Designing an antibody Fv against a phosphopantetheine-binding protein

The site on this phosphopantetheine-binding protein, from a Candidatus Rokubacteria bacterium, posed a mixed chemical problem. Prolines, a valine and a glycine offered small nonpolar surfaces, while arginine, lysine and glutamate placed charges nearby. A binder had to cover the former without stripping the latter of water and leaving them unpartnered.

Target sequence: MNDVSREVYRIVGETLRVPPGELRPDLPIRAIPNAESIKMLTVILKVEKQFDVEIPDEATFGIETVGQFDELVQMLAAERAAANAR

Starting Fv: VH: QVQLVQSGAEVKKPGASVKVSCETSGYTFTDYDISWVRQAPGHGLEWMGWIFTENGGTNYAQKLQGRVTMTTDTSTSTAYMELRSLRSDDTAVYYCARLLDYFFPDAYWGQGTLVTVSS VL: DIQMTQSPSSVSASVGDRVTITCRASQGISDYLAWFQHKPGKAPKLLIYADGKLQSGVPSRFSGSGSGTDFTLTISSLQPEDFATYYCQQYYSLPWTFGQGTRLEIK

Modelled complex:
């Protein structure tokens, strides 16, 4: 697990009240009792600040699991890093 | 200062139910979750479950599933734990505790409520 | 369930001694370990969380170390008020579980 993924999972677990041992990549976000709109917005804002990325609303369409969210953030963080290296 | 004040001691017969209250003050009730922990005489601490005060969601220890219900009343900043179908081995001191932060260990504890189940 | 095993079950020590208590998890729990002090008739008191972070108001003579499965609580210079039962707790996976306790007694 790379440093980006480690931080994404920490942010998700802390914000949504998911014990670290329950944070598997296949965990459905709908199965998380505390995953309401305000809490999900908080997750997104914390991730954006931590990795200096923007997560557009449409990018979250079709995200069903914690692992899929992590993959989205990894992709955006990699794109940001490539853009900054120019 | 953060305070958790629990209801008084109870004596019950096997098969009965008990409901322990935990009135909180000194912070915004819905900002922090509440857990319940018990200790039987001569035994260590046993986590029973927690309730998400913001939305009422719960996580119970599996051995207590079906016998325990945790609820809140946000208008009085009070958490409740009800244990049904009591057995003699449910005799314990029951604690409510506020988590330090979102999903961190219990930092602020109530004074404890002794529940005695005698046959 | 993740089982937490403490050792020793009890320890006798004198004021001023250095005391070490260990806690072993049955599987990896990263740094999601807390230590509690419990005196008879009182509520448990959180000492240390996240493996080594000191709770507010806890004296610096208490320290925690370890990672994964093996964890240690150390009291660097024992004081009269430190005689109590100490519990470790994992909060990595449900159900949260406590060690069986270590009773620290005056010698």
């Amino acid at each position: 697990m790379n440093d980006v993924s480690r931080e994404v999972y920490r942010i998700v677990g802390e914000t949504l009240r998911v014990p670290p041992g329950e944070l598997r990549p296949d965990l459905p976000i709908r199965a998380i009792p505390n995953a309401e709109s305000i809490k999900m917005l908080t997750v997104i804002l914390k991730v954006e600040k931590q990795f200096d990325v923007e997560i557009p609303d449409e990018a979250t369409f079709g995200i069903e699991t914690v692992g899929q969210f992590d993959e989205l953030v990894q992709m955006l963080a990699a794109e940001r890093a490539a853009a900054n290296a120019r | 200062q953060v305070q958790l004040v629990q209801s008084g001691a109870e004596v019950k017969k096997p098969g009965a139910s008990v409901k322990v209250s935990c009135e909180t003050s000194g912070y915004t009730f819905t900002d922090y979750d509440i857990s319940w922990v018990r200790q039987a005489p001569g035994h260590g601490l046993e986590w029973m479950g927690w309730i998400f005060t913001e939305n009422g969601g719960t996580n119970y220890a599996q051995k207590l599933q079906g016998r325990v219900t945790m609820t809140t009343d946000t208008s009085t900043s009070t958490a409740y734990m009800e244990l049904r179908s009591l057995r003699s081995d449910d005799t314990a001191v029951y604690y409510c505790a506020r988590l330090l932060d979102y999903f961190f260990p219990d930092a602020y504890w109530g004074q404890g409520t002794l529940v005695t189940v005698s046959s | 369930d993740i089982q937490m095993t403490q050792s020793p079950s009890s320890v006798s020590a004198s004021v001023g001694d250095r005391v070490t208590i260990t806690c072993r998890a049955s599987q990896g729990i990263s740094d999601y370990l807390a230590w509690f002090q419990h005196k008879p008739g009182k509520a448990p008191k959180l000492l240390i969380y996240a493996d080594g972070k000191l709770q507010s108001g806890v004296p610096s003579r208490f320290s925690g170390s370890g990672s994964g499965t093996d964890f240690t609580l150390t009291i660097s210079s024992l004081q009269p008020e430190d005689f109590a039962t100490y519990y470790c707790q994992q909060y990595y996976s449900l159900p949260w579980t406590f060690g069986q306790g270590t009773r620290l007694e005056i010698k």

All structures and outcomes here came from computation, and none was checked by experiment. Binder residues carry H: or L: for the heavy or light chain, and target residues have no prefix. Numbering is sequential along each chain and follows no antibody scheme.

1. Our model estimated that L:Tyr32→Trp with L:Ser93→Val diminished binding relative to the starting design, which remained the running best. L:Tyr32 in CDR-L1 had rested on Pro20, and L:Ser93 in CDR-L3 on Gly21. Bulkier side chains may have crowded this helical stretch, but the mutant could not be placed reliably, so its contacts were unknown.

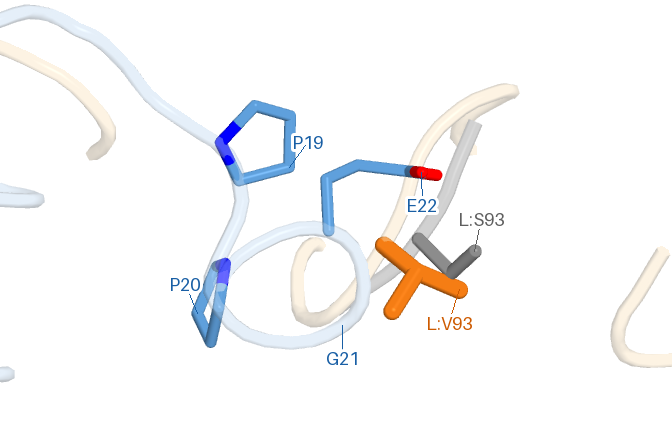
L:Ser93→Val laid onto the earlier pose near Pro19, Pro20, Gly21 and Glu22, with the old side chain gray, the new one orange and the target's residues blue. Each close-up shows one of several predicted models, with close polar atoms joined by dashes; the discussion ignores those that don't recur across predictions.

2. For the mutant with H:Tyr102→Asn and L:Leu94→Met, predicted affinity held about steady. H:Tyr102 in CDR-H3 had lain against Gly13, Glu14 and Arg17 and hydrogen-bonded to the Glu14 backbone, whereas asparagine only grazed Glu14 and Arg17. In CDR-L3, methionine kept leucine's contact with Pro19 but lost the backbone hydrogen bond to Glu22. New packing of H:Trp50 against Arg17 may have offset these losses. Neither substitution was kept.

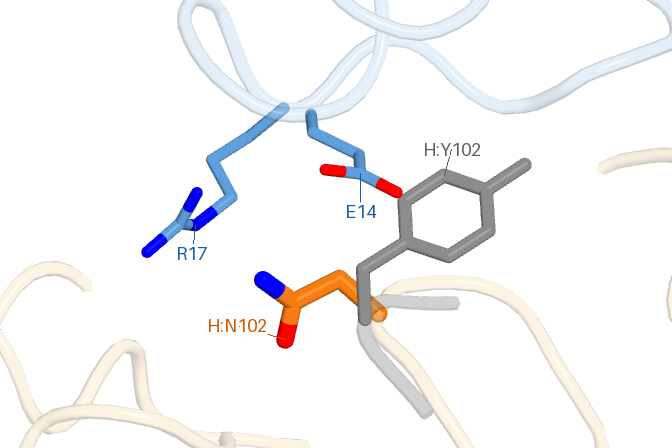
H:Tyr102→Asn near Glu14 and Arg17, with the old binder laid onto the new pose.

3. With H:Trp50→Tyr and L:Tyr32→Trp, binding was expected to be weaker than the running best's. H:Trp50 in CDR-H2 had only brushed Arg17 and Pro19, and no dependable structure emerged for the mutant, which was dropped. Sharing L:Tyr32→Trp with mutant 1 cast suspicion on the larger ring at Pro20, without isolating it.

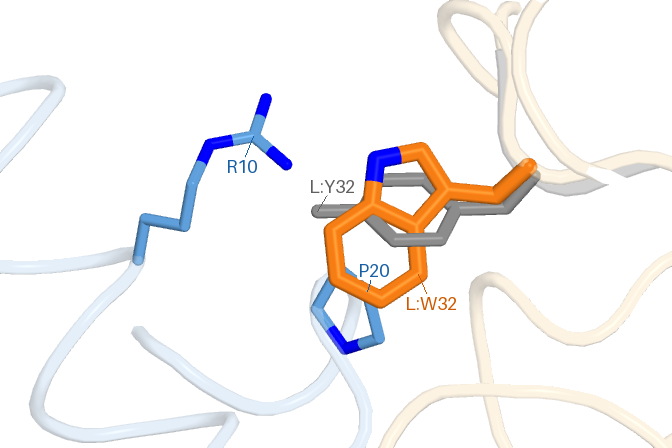
L:Tyr32→Trp laid onto the earlier pose, with Arg10 and Pro20.

4. The computed verdict on L:Tyr32→Thr with L:Leu94→Tyr was reduced binding, and both were discarded. The original side chains had covered Pro20 and Pro19, respectively. Aromatic faces stack well on proline rings, so threonine may have left Pro20 exposed, although the pose was too uncertain to show this.

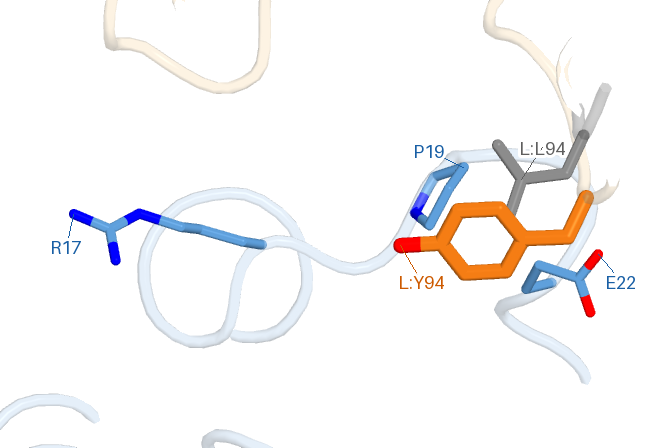
L:Leu94→Tyr with Arg17, Pro19 and Glu22.

5. H:Phe52→Tyr with L:Leu94→Trp boosted predicted affinity for the target. In CDR-H2, tyrosine preserved the ring's contacts with Arg17, Pro33 and Asn34 and added a hydrogen bond to the Arg17 backbone, presumably through its hydroxyl. Tryptophan retained the Pro19 contact and the backbone hydrogen bond to Glu22, and now also lay against that glutamate. Either addition could have helped, and this mutant became the running best.

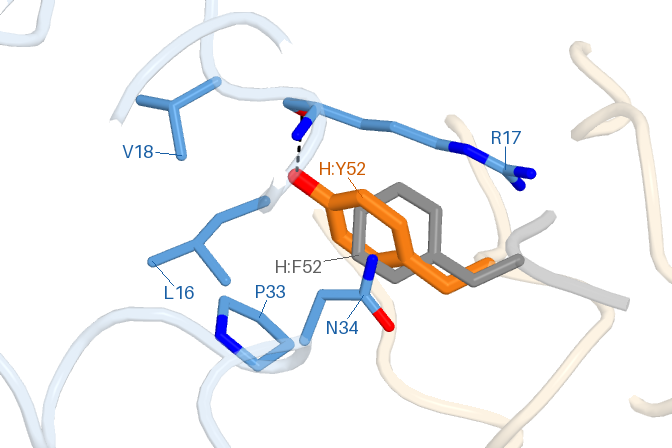
H:Phe52→Tyr with Leu16, Arg17, Val18, Pro33 and Asn34.

6. Our model estimated that H:Phe103→Leu with L:Tyr32→Leu greatly diminished binding. H:Phe103 in CDR-H3 had reached Gly13, Glu14 and the stretch from Arg17 to Pro20, while L:Tyr32 met Pro20. Leucine is hydrophobic but has no flat face, so shape may have mattered here. The mutant gave no trustworthy pose and was set aside.

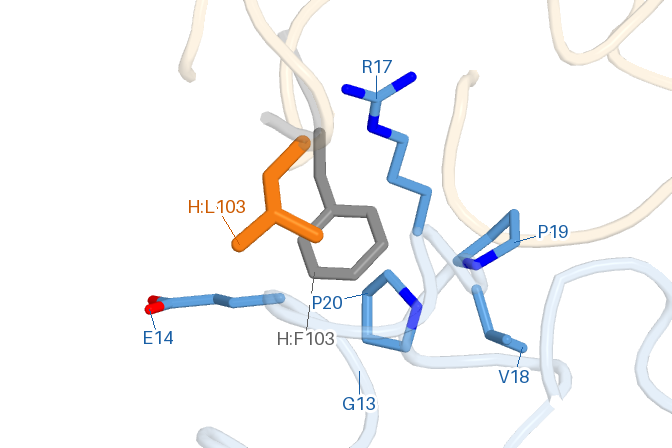
H:Phe103→Leu laid onto the earlier pose, with Gly13, Glu14 and Arg17 through Pro20.

7. For the mutant with L:Tyr92→Gln and L:Trp94→Asn, predicted affinity declined sharply. These CDR-L3 aromatics had together covered Pro19 through Glu22, with their backbones hydrogen-bonded to Gly21 and Glu22. Smaller polar side chains probably gave up the packing that supported those bonds, though the new arrangement was unresolved. The running best stood.

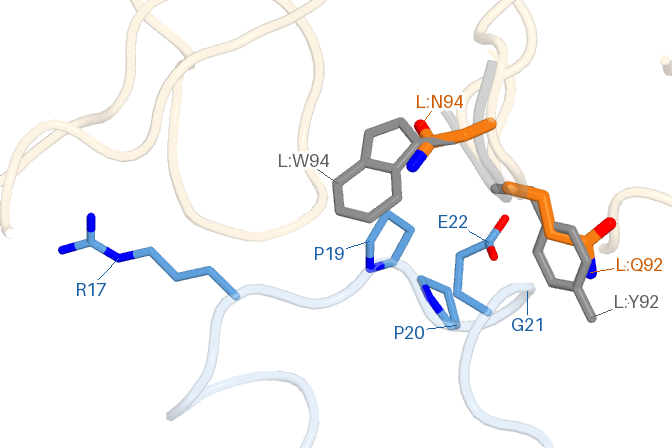
L:Tyr92→Gln and L:Trp94→Asn laid onto the earlier pose, with Arg17 and Pro19 through Glu22.

8. With H:Tyr102→Arg and L:Trp94→Lys, binding was expected to be far weaker than the running best's. H:Tyr102 had leaned on Glu14, and L:Trp94 on Pro19 and Glu22. Nearby glutamates did not suffice to make the positive charges favorable, and no reliable pose was found. Since mutant 2 had tolerated losing H:Tyr102, removing the indole from Pro19 was a plausible cause, though arginine could have done its own harm. Neither was retained.

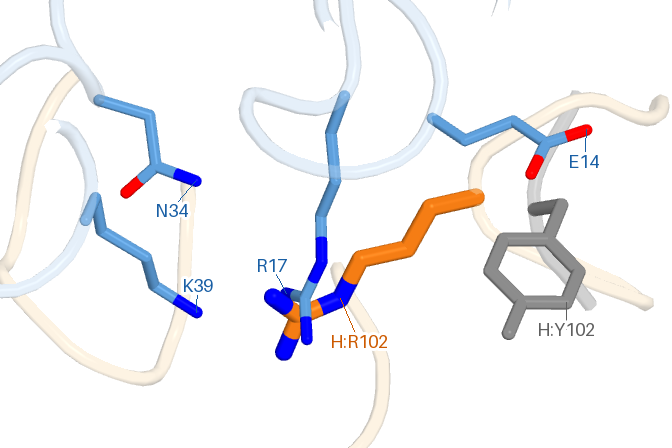
H:Tyr102→Arg laid onto the earlier pose, with Glu14, Arg17, Asn34 and Lys39.

9. The computed verdict on H:Tyr32→Lys with H:Tyr52→His was greatly reduced binding, so the pair was dropped. H:Tyr32 in CDR-H1 had skimmed Arg17, and a lysine there might have repelled it. Histidine might also have been too short to reproduce the H:Tyr52 hydrogen bond to the Arg17 backbone. Without a credible structure, both ideas remained conjecture.

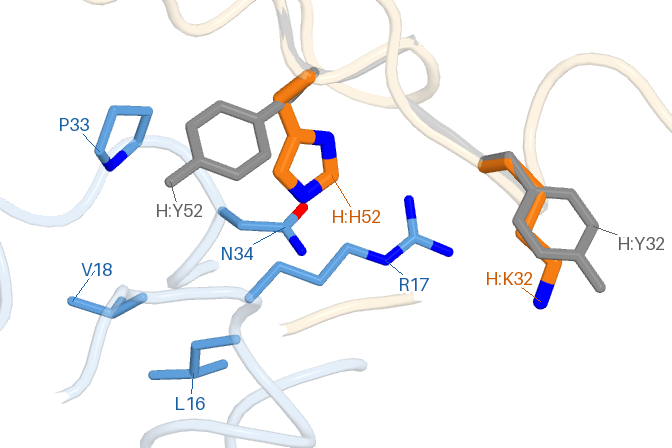
H:Tyr52→His and H:Tyr32→Lys laid onto the earlier pose, with Leu16 through Val18, Pro33 and Asn34.

10. L:Tyr32→Phe with L:Ser93→Asn severely compromised predicted affinity and was rejected. The changes looked modest, removing a hydroxyl from the ring on Pro20 and enlarging the residue on Gly21, yet the binder could no longer be positioned with confidence. As phenylalanine is also aromatic, either the hydroxyl mattered or there was little room beside Gly21, or perhaps both.

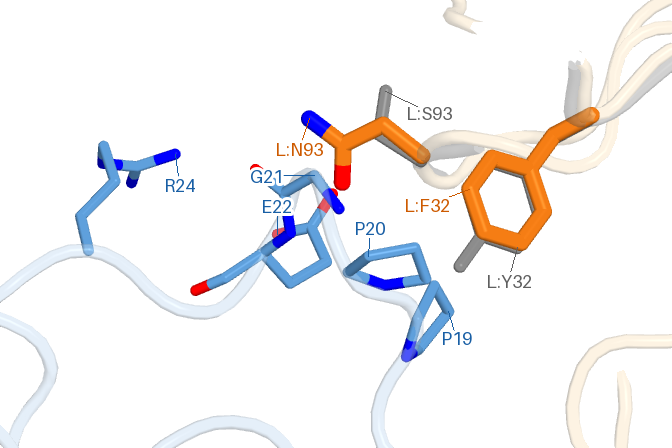
L:Ser93→Asn and L:Tyr32→Phe laid onto the earlier pose, with Pro19 through Glu22 and Arg24.

11. Our model estimated that H:Thr30→Ile with L:Trp96→Phe greatly boosted binding. In CDR-H1, isoleucine only grazed Arg17, as threonine had. In CDR-L3, tryptophan had scarcely met Pro19, whereas phenylalanine settled against it. A better fit of the smaller ring was the visible candidate, but so modest a change in contacts did not fully explain the gain. Both substitutions entered the running best.

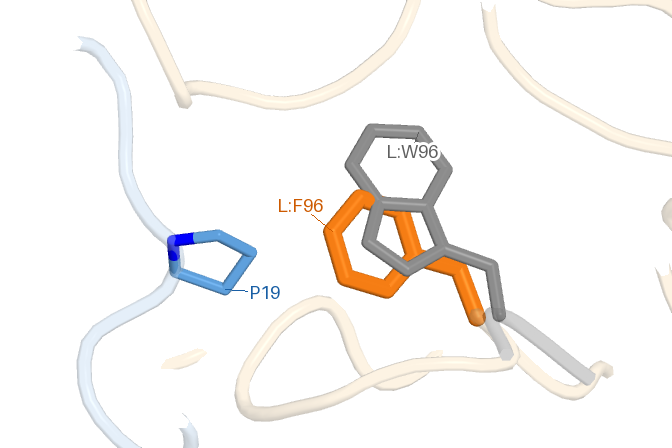
L:Trp96→Phe with Pro19.

12. For the mutant with H:Asp33→Tyr and L:Tyr92→Gln, predicted affinity fell steeply. H:Asp33 in CDR-H1 had formed a salt bridge with Arg17, which neutral tyrosine could not replace. Glutamine removed the ring over Pro20 and Gly21, as in mutant 7. Either loss could have been responsible, as the pose was indeterminate, and neither substitution was kept.

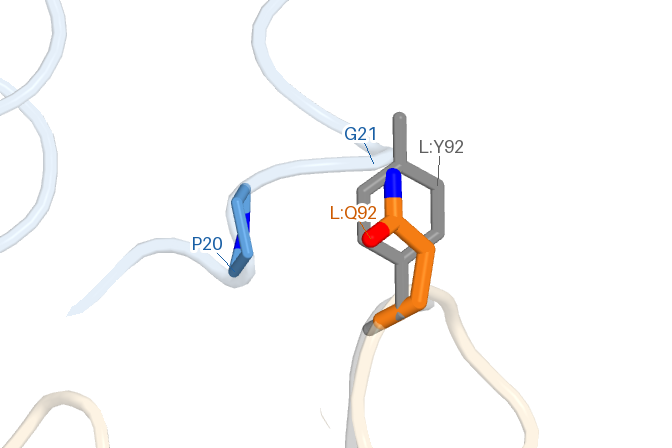
L:Tyr92→Gln laid onto the earlier pose, with Pro20 and Gly21.

13. With H:Asp31→Glu and H:Asn55→Thr, binding was expected to be weaker than the running best's. In CDR-H1, H:Glu31 preserved the hydrogen bond to Arg17, which came from the binder's backbone. In CDR-H2, threonine still hydrogen-bonded to Asn34 and newly touched Glu36, but lost asparagine's packing on Pro33 and its bond to that residue's backbone. Leaving Pro33 may have been the cost, and the mutant was discarded.

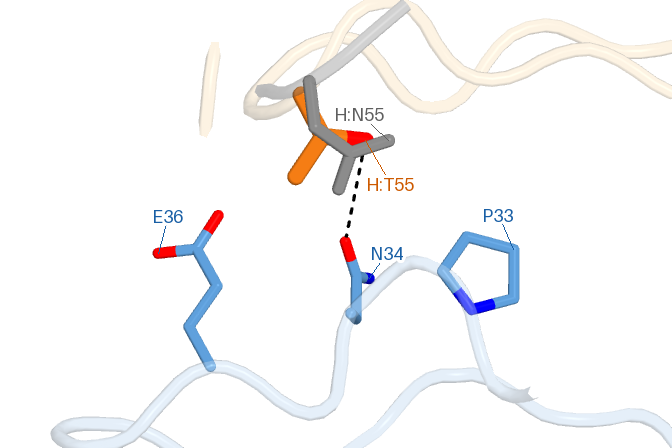
H:Asn55→Thr with Pro33, Asn34 and Glu36.

14. The computed verdict on H:Asn55→Val with H:Asp106→Ser was improved binding, making this the running best. Valine surrendered the hydrogen bonds to Pro33 and Asn34 but stayed packed against Pro33. Taken with mutant 13, this suggested that nonpolar contact with the proline was worth more than those bonds. However, neither H:Asp106 nor H:Ser106 in CDR-H3 made lasting contact with the target, and removing that charge could have helped indirectly.

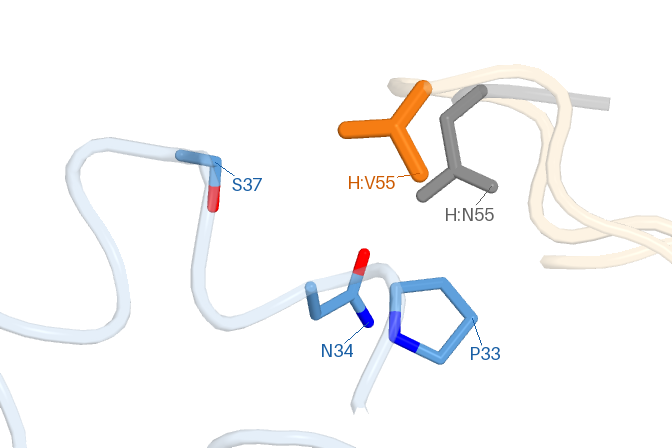
H:Asn55→Val with Pro33, Asn34 and Ser37.

15. H:Tyr32→Pro with H:Phe104→Ile compromised predicted affinity and was not kept. H:Phe104 in CDR-H3 had covered Arg17, Val18 and Pro19, and H:Tyr32 had brushed Arg17, but neither replacement held a steady contact. The binder shifted, bringing H:Trp50 against Arg17 and H:Val55 against Lys39, while the H:Tyr52 hydrogen bond moved from the backbone of Arg17 to that of Thr15. Arg17 also lost its hydrogen bond with H:Asp31 and its packing with H:Asp33. The new contacts apparently failed to repay these losses.

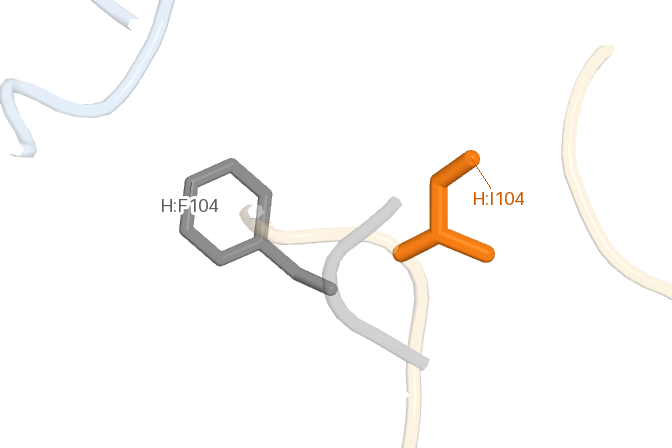
H:Phe104→Ile, with the old binder laid onto the new pose and no target residue near enough to draw.

The best design overall was mutant 14, predicted to bind far better than the start, with a confidently modelled interface. It carried H:Thr30→Ile, H:Phe52→Tyr, H:Asn55→Val, H:Asp106→Ser, L:Leu94→Trp and L:Trp96→Phe.

Final Fv: VH: QVQLVQSGAEVKKPGASVKVSCETSGYTFIDYDISWVRQAPGHGLEWMGWIYTEVGGTNYAQKLQGRVTMTTDTSTSTAYMELRSLRSDDTAVYYCARLLDYFFPSAYWGQGTLVTVSS VL: DIQMTQSPSSVSASVGDRVTITCRASQGISDYLAWFQHKPGKAPKLLIYADGKLQSGVPSRFSGSGSGTDFTLTISSLQPEDFATYYCQQYYSWPFTFGQGTRLEIK

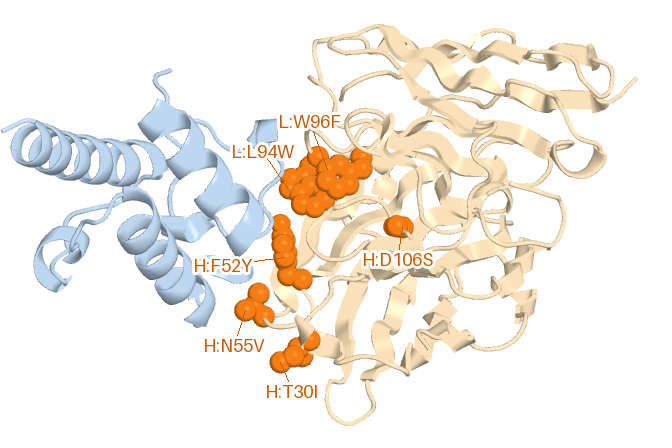
The whole final complex, with the target pale blue, the binder pale orange and the side chains that differ from the start as orange spheres.

The predictions favored a heavy chain that surrounded Arg17, using the carboxylate of H:Asp33, the backbone of H:Asp31, the hydrogen-bonding ring of H:Tyr52 and the aromatic face of H:Phe104, which extended over Val18 and Pro19. Nearby, acidic H:Glu54 paired with Lys39, and small, nonpolar H:Val55 met Pro33.

In the light chain, they favored aromatic rings against the prolines: L:Trp94 and L:Phe96 on Pro19, and L:Tyr32 and L:Tyr92 on Pro20. Small L:Ser93 and the CDR-L3 backbone bonds to Gly21 and Glu22 completed the fit. Because substitutions came in pairs, each position's share remained an inference. On that footing, the changes to avoid were replacing L:Tyr32, enlarging L:Ser93, trading these central rings for aliphatic, polar or charged side chains, and depriving Arg17 of its acidic partner.